Engineer: The target is an ADF-H domain-containing protein from Mortierellaceae, possibly just one domain of it, and the binder is a 79-residue minibinder.

Target sequence: MSQTCDVDPALLEKLEAFRFAKRSKGNATIICKINKEGLLIVEEHDQDNLSIDALAHLLPDNTPRYIVLSYELKHDDGRQSFPLVFLYYSPNGVKPEFNVLYASAKTYFQNKVGLGKVFDLQDSDDLTDAWLRAKLLK

Starting design: SALERLVRRMIAFLKKSGGQVAREIDKEKDPRVRKKAKRALRWVRSSKNLDELVFVLAPRIRSKAVSLLLRIFLRFGAN

The predicted pose of the binder on its target:
């Protein structure tokens, strides 16, 4: 079965740099969308030092997104780590063709990005530090 | 830009008059818009990072939640 969407080579380059970057403070994110004209996964945002509240407010109300996140995780013992997370944002009320398009490309893109932590997000209001901590600290 | 200046003024009002703004949000009939607007209000009131607030809110000014906050600001906080 052929792939539904390709990934913009410029985005792939950024994702490689993102995966291997050394991090010491703050969250970093790349928010990705599908450009319907070329069926191409492209960068929408690339931000360092972004709060989770800001990230949540960047997400559209009615269109899915793929989110690559380096999260500044502060542990109870005072240590910090920067786990890499893939978030599949699929809000309610999305037109079926967008749901199908993003769902069909998700596994391929997830494999291209190569991150081990994958979470589903159906409401931007659920994207909080508490939610991420609960997922990451089990 | 003129939009960024407007958003900065809105932010200042939201930080100063949060109780009044929360009561006005409660009048919105759509529960999802109320929820999102209250989350945005809490974020604005808790954040010290004005540049981050403007960066996120200005492009989202036409969203239902942010436009509600803007309308409240224009009604009660604009000169």
């Amino acid at each position: 079965m052929s792939q539904t969407c390709d990934v913009d080579p410029a985005l792939l380059e950024k994702l490689e740099a993102f995966r291997f970057a050394k991090r010491s403070k703050g969250n970093a994110t790349i928010i990705c969308k599908i450009n319907k004209e070329g069926l191409l996964i492209v960068e929408e945002h690339d931000q360092d030092n972004l709060s989770i509240d800001a990230l949540a407010h960047l997400l559209p109300d009615n269109t899915p997104r793929y989110i690559v996140l380096s999260y500044e995780l502060k542990h109870d013992d005072g240590r910090q780590s920067f786990p890499l997370v893939f978030l599949y944002y699929s809000p309610n009320g999305v037109k079926p063709e967008f749901n199908v398009l993003y769902a069909s490309a998700k596994t391929y893109f997830q494999n291209k990005v190569g991150l081990g932590k994958v979470f589903d997000l159906q409401d931007s209001d659920d994207l909080t530090d508490a939610w991420l901590r609960a997922k990451l600290l089990k | 830009s003129a939009l960024e200046r407007l958003v900065r003024r809105m932010i200042a009002f939201l930080k100063k008059s949060g109780g009044q703004v929360a009561r006005e949000i409660d009048k919105e009939k759509d529960p999802r818009v109320r929820k999102k607007a209250k989350r945005a209000l809490r974020w604005v009131r808790s954040s010290k990072n004005l540049d981050e607030l403007v960066f996120v809110l200005a492009p989202r000014i036409r969203s239902k939640a942010v436009s509600l906050l803007l309308r409240i600001f224009l009604r009660f906080g604009a000169n």

Where does the binder sit?

Analyst: Its third and fourth helices cover the target's helical residues D53, A54, H57 and L58, nearby Q47 and S51, and an acidic patch around D123 and D125. All structures here, and all reported gains, losses and neutral effects, are computational estimates rather than measurements.

Engineer: The binder's F55, in helix 4, packs against the target's Q47 and L58. Assume F55H is introduced. Is binding predicted to drop?

Analyst: Yes, it is predicted to drop, and the variant has no reliable docked position. Histidine keeps a ring, but a smaller, more polar one that probably covers the target's leucine less well.

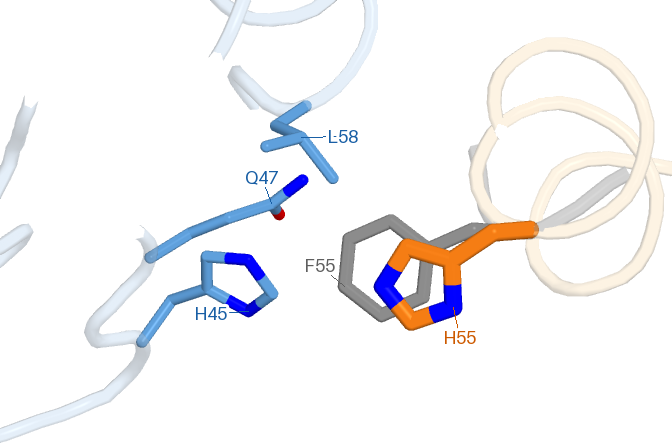
F55H near the target's H45, Q47 and L58, with the old side chain gray, the new one orange and target residues blue. Only one of the repeated predictions is pictured each time, with dashes for its possible hydrogen bonds; some don't hold up in repeat predictions, and the text doesn't count them.

Engineer: The binder's K35, in helix 3, forms salt bridges with the target's D123 and D125 and rests against D125. Is the K35R variant tighter or looser?

Analyst: Neither; predicted affinity matches the starting design, so lysine stays. Arginine makes the same salt bridges, though it and the binder's R39 no longer pack against D125. Positive charge seems to be what counts.

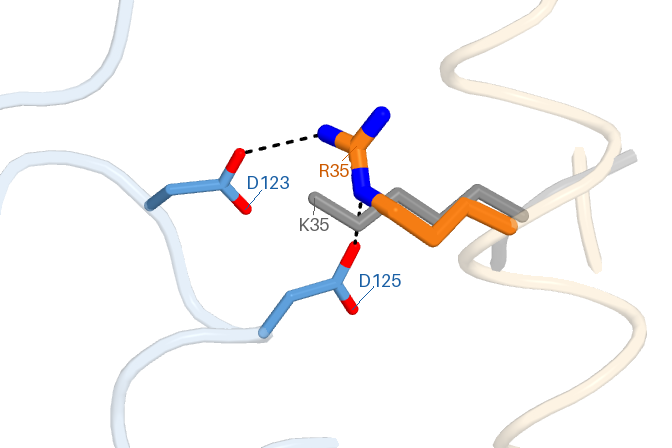
K35R beside the target's D123 and D125.

Engineer: What does F55K do to affinity, replacing the binder's ring against the target's Q47 and L58?

Analyst: It lowers predicted affinity, and the placement becomes uncertain. Lysine has a hydrocarbon stem, but its flexibility and charged tip likely suit a leucine neighbour poorly.

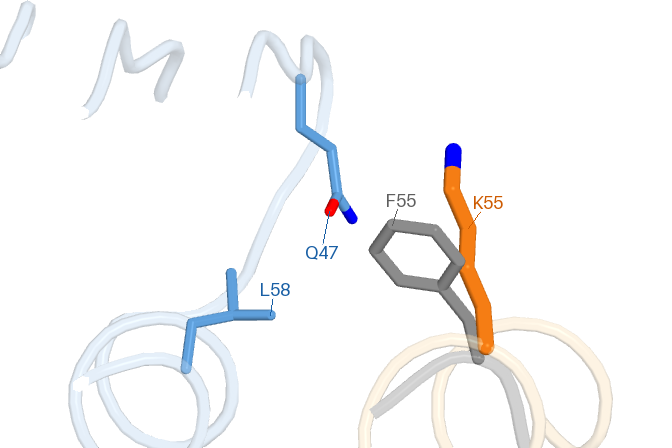
F55K with the target's Q47 and L58.

Engineer: The binder's V56, in helix 4, sits against the target's A54, H57 and L58. How should V56I rank against the best design so far?

Analyst: Level with it in the predictions, so valine stays. Isoleucine touches the same residues, and the binder's R60 gains a hydrogen bond to the target's H57 backbone. The extra carbon appears tolerated in this design, without clear benefit.

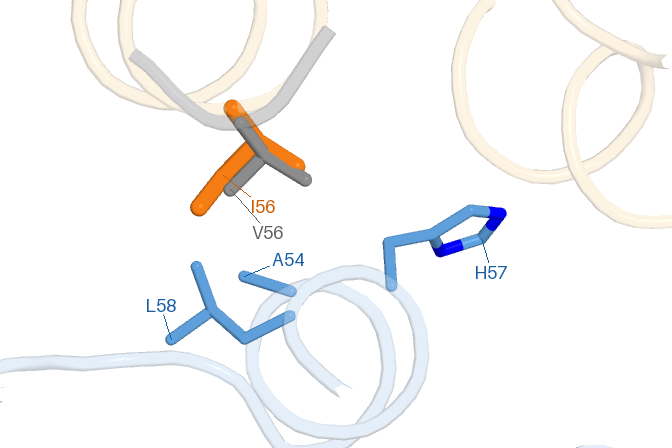
V56I with the target's A54, H57 and L58.

Engineer: The binder's E52, in helix 4, hydrogen-bonds to the side chain and backbone of the target's S51 and lies against A54. Is E52D a poorer binder?

Analyst: Yes, a far poorer one by prediction, with no dependable binding arrangement. Aspartate keeps the charge but is a carbon shorter, so it may not reach S51 properly.

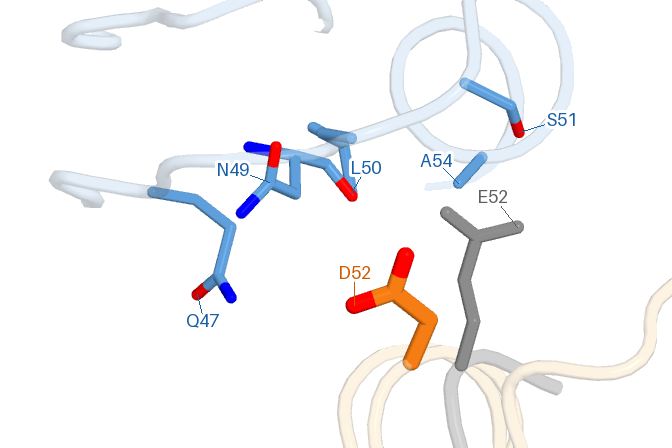
E52D near the target's L50, S51 and A54.

Engineer: E52G removes the binder side chain that bonds to the target's S51. Does that variant bind worse?

Analyst: Yes, it is predicted to bind much worse, and its position is unresolved. Glycine offers no carboxylate to accept those hydrogen bonds and may also loosen the helix.

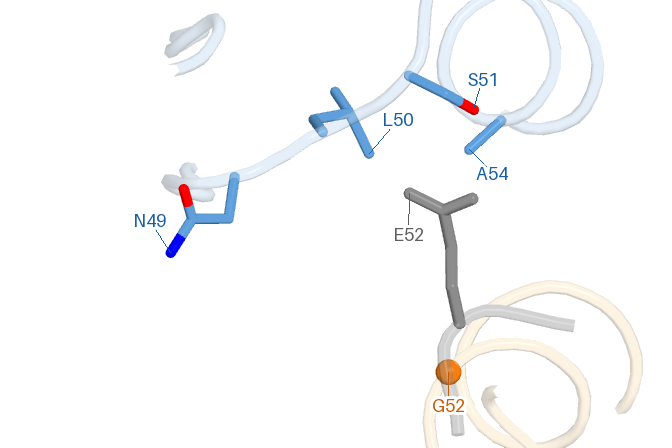
E52G near the target's N49, S51 and A54.

Engineer: The binder's W43, in helix 3, lies across the target's D53, A54 and H57. With W43N, is binding predicted to drop?

Analyst: Yes, sharply, and no convincing complex emerges. A small polar amide presumably cannot replace the broad surface that tryptophan lays on the target's helix.

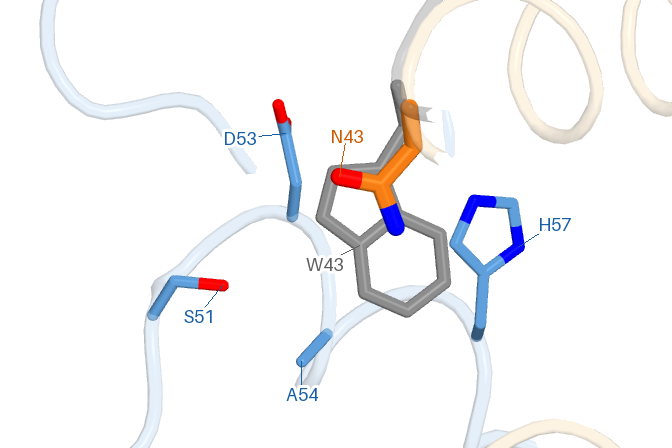
W43N with the target's D53, A54 and H57.

Engineer: F55N puts an amide where the binder's phenylalanine meets the target's Q47 and L58. Tighter or looser?

Analyst: Looser, the predictions say, with the docking in doubt. Asparagine could in principle pair with glutamine, but like histidine and lysine it probably gives up too much nonpolar contact with L58.

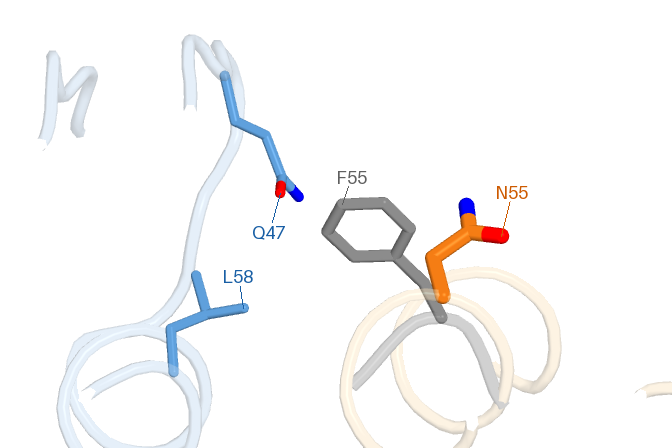
F55N beside the target's Q47 and L58.

Engineer: What does W43Y do to affinity, putting a different aromatic where the binder covers the target's D53, A54 and H57?

Analyst: It lowers predicted affinity, though less than asparagine does, and the pose is again unreliable. Tyrosine's single ring may supply only part of the coverage that tryptophan gives.

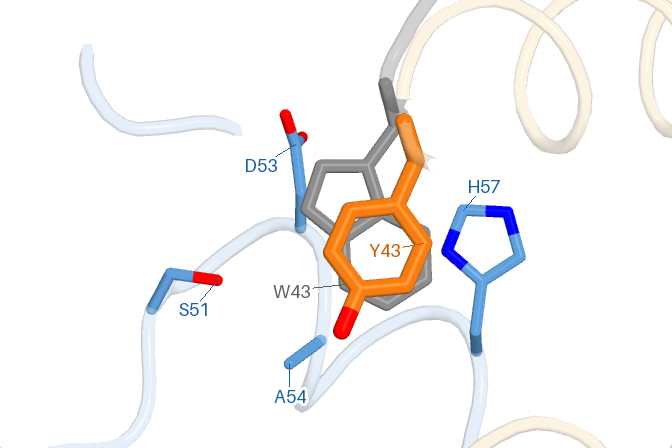
W43Y near the target's D53, A54 and H57.

Engineer: The binder's R32, in helix 3, has no consistent contact with the target. Where does R32Q rank?

Analyst: Level with the best design so far in predicted binding, and it is not kept. Glutamine makes no lasting contact either, while the binder's R39 loses its salt bridge to the target's D53. Neither that bridge nor the charge at position 32 seems essential.

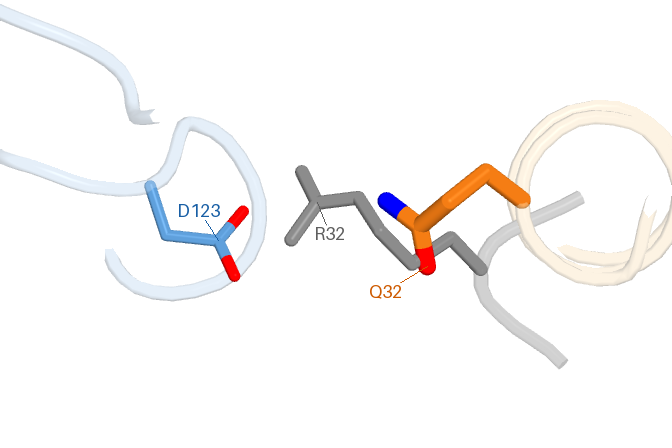
R32Q with the target's D123.

Engineer: V56Q changes the binder's valine against the target's A54, H57 and L58. Is it a poorer binder?

Analyst: Yes, far poorer in the predictions, with no trustworthy placement. A longer, polar side chain likely fits badly against the nonpolar alanine and leucine.

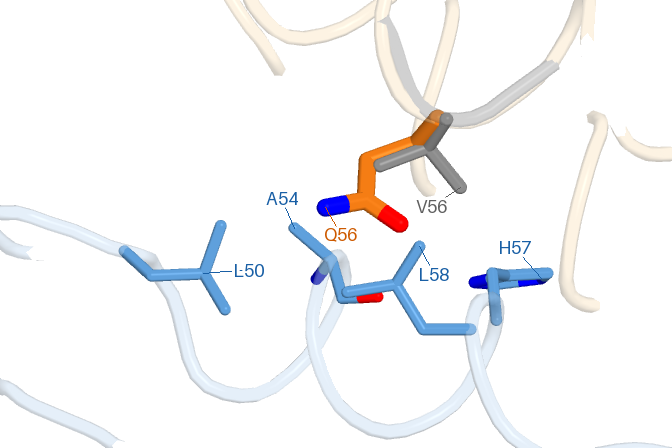
V56Q laid onto the earlier design's pose, with the target's L50, A54, H57 and L58.

Engineer: W43L swaps the binder's ring system over the target's D53, A54 and H57 for an aliphatic side chain. Does it bind worse?

Analyst: Yes, much worse by prediction, and it finds no well-defined position. Hydrophobicity alone seems insufficient. Taken with asparagine and tyrosine, this suggests the spot favors a large, flat aromatic face.

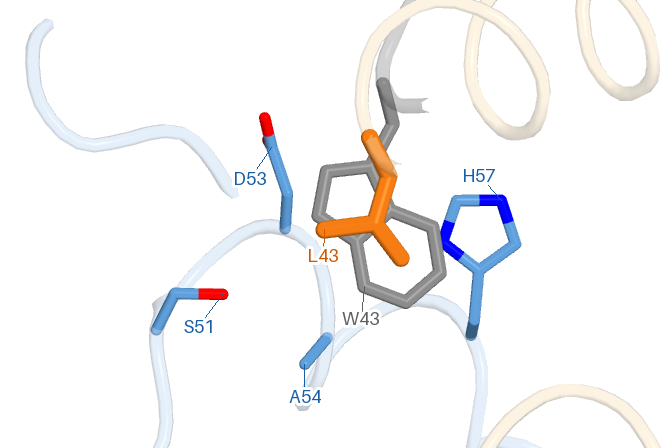
W43L with the target's D53, A54 and H57.

Engineer: Assume E52V replaces the binder's glutamate at the target's S51 and A54. Is binding predicted to drop?

Analyst: Yes, it is predicted to drop steeply, leaving the arrangement uncertain. Valine might touch alanine, but its side chain cannot hydrogen-bond. All the substitutions here point to a need for both glutamate's reach and its polar tip.

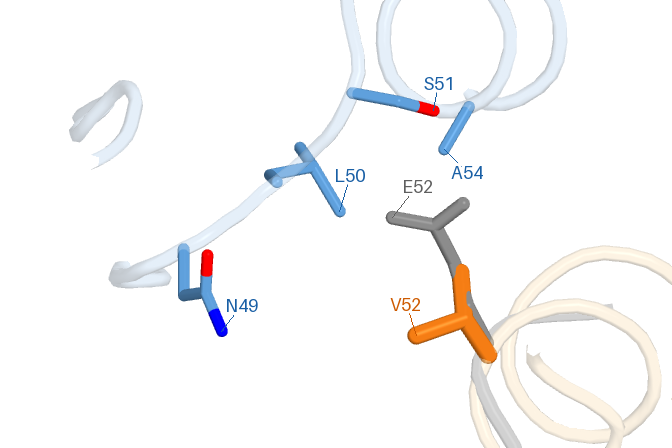
E52V laid onto the earlier design's pose, near the target's L50, S51 and A54.

Engineer: The binder's S63, in a loop, only grazes the target's D61. Is S63M tighter or looser?

Analyst: Neither; predicted affinity is about the same, so serine stays. Methionine also just brushes D61, probably too peripheral to matter. Elsewhere, the binder's E52 gains packing against the target's S51, and its R60 bonds to the H57 backbone, without a net benefit.

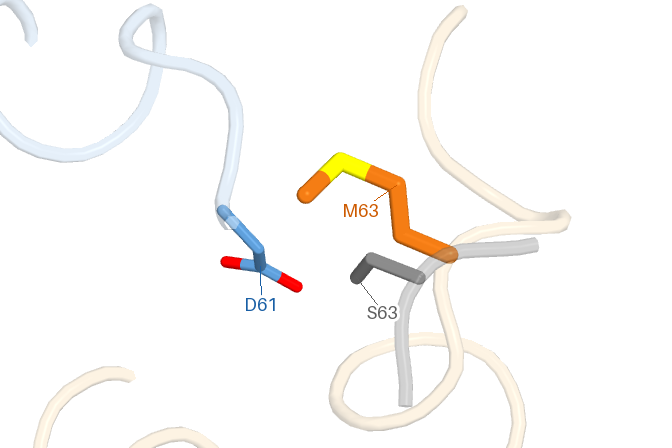
S63M beside the target's D61.

Engineer: What does V56F do to affinity, enlarging the binder residue that meets the target's A54, H57 and L58?

Analyst: It greatly lowers predicted affinity, and no credible pose remains. Phenylalanine is nonpolar, but probably too bulky for a space that valine fills.

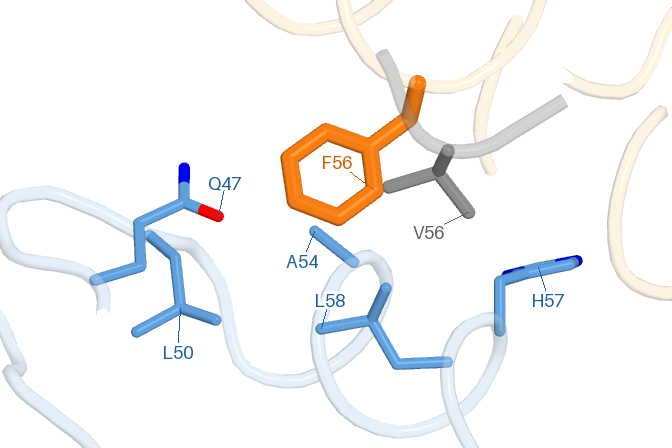
V56F among the target's L50, A54, H57 and L58.

Engineer: R32W puts tryptophan where the binder's arginine has no regular target partner. How should it rank?

Analyst: Far above the starting design in predicted binding, so it becomes the best design so far. W32 packs against the target's D61. The binder's K64 gains a backbone hydrogen bond to D61, its K36 packs against D125, and its F55 against L50. The binder's K35 loses packing against D125, and its R39 loses a hydrogen bond to the target's L127 backbone. Since glutamine brings no gain, the benefit likely comes from the large ring extending the interface, rather than from removing arginine.

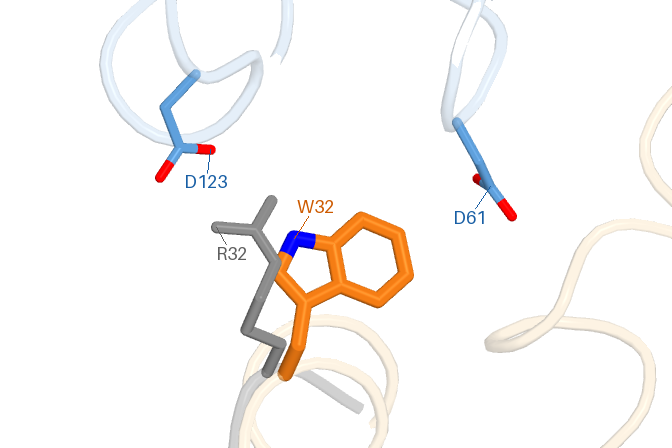
R32W with the target's D61 and D123.

Engineer: The binder's P59, in helix 4, makes only glancing contact with the target's L58. Added to R32W, does P59N give a poorer binder?

Analyst: No, a better one by prediction, and the best design so far now carries both. N59 packs against L58, and the binder's E52 gains packing against the target's L50 and S51. The binder's F55 loses its L50 contact, and its R60 loses a salt bridge to D61. Removing proline may let the helix settle closer, though this variant cannot separate that from asparagine's own contact.

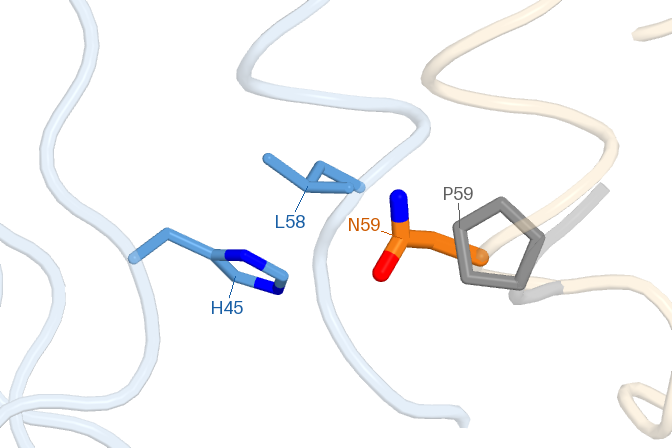
P59N near the target's H45 and L58.

Engineer: In this design, the binder's V56 still meets the target's A54, H57 and L58. Does it bind worse after V56I?

Analyst: Yes, it is predicted to bind worse, so valine stays. Isoleucine touches the same residues, so the contacts don't explain the loss. The substitution is neutral in the starting design; perhaps the adjusted interface leaves less room.

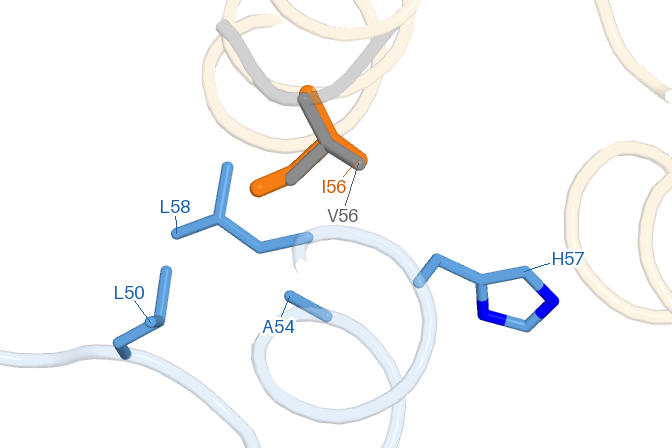
V56I with the target's L50, A54, H57 and L58.

Engineer: The binder's K35 still forms salt bridges with the target's D123 and D125. Assume K35R is introduced into the best design so far. Is binding predicted to drop?

Analyst: No, it is predicted to stay level, and lysine is retained. Arginine preserves the bridges, again suggesting that either basic side chain suits this patch.

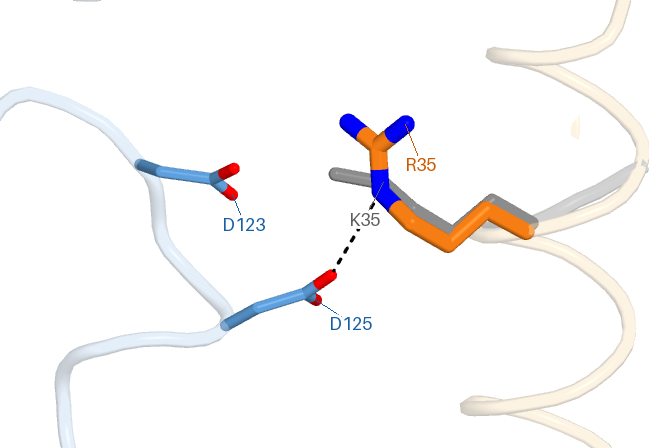
K35R next to the target's D123 and D125.

Engineer: Which design is best overall?

Analyst: The one carrying R32W and P59N. It is predicted to bind far better than the start, with a confidently modelled interface.

Final design: SALERLVRRMIAFLKKSGGQVAREIDKEKDPWVRKKAKRALRWVRSSKNLDELVFVLANRIRSKAVSLLLRIFLRFGAN

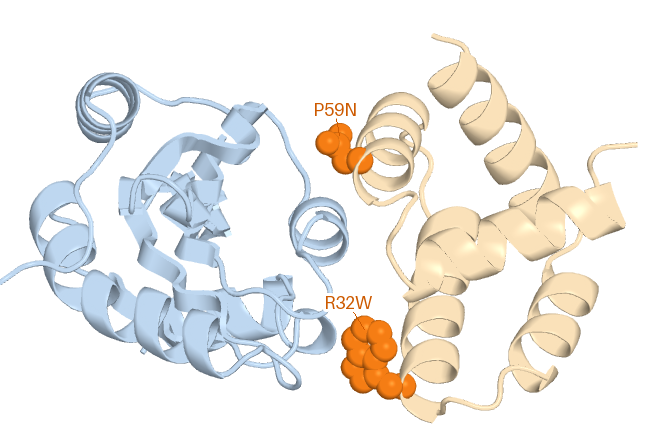
The whole final complex, with the target pale blue, the binder pale orange and the side chains changed by R32W and P59N as orange spheres.

Engineer: What does this target want from a binder?

Analyst: The predictions favor close packing on its helix from D53 to L58. On the binder, that means a broad tryptophan at 43, a nonpolar phenylalanine at 55 and a compact valine at 56, with a glutamate at 52 long enough to hydrogen-bond to the target's S51.

They also favor tryptophan at binder position 32, against the target's D61, and asparagine over proline at 59, against L58. The target's D123 and D125 pair with positive side chains. Lysine and arginine serve equally at binder position 35, while the binder's K36 and R39 also engage that patch but are not varied. Methionine at 63 adds nothing evident.

The predictions argue against smaller side chains at binder position 43, a shorter or nonpolar one at 52, polar or charged ones at 55, and polarity or added bulk at 56, where even isoleucine costs predicted affinity once the other substitutions are in place.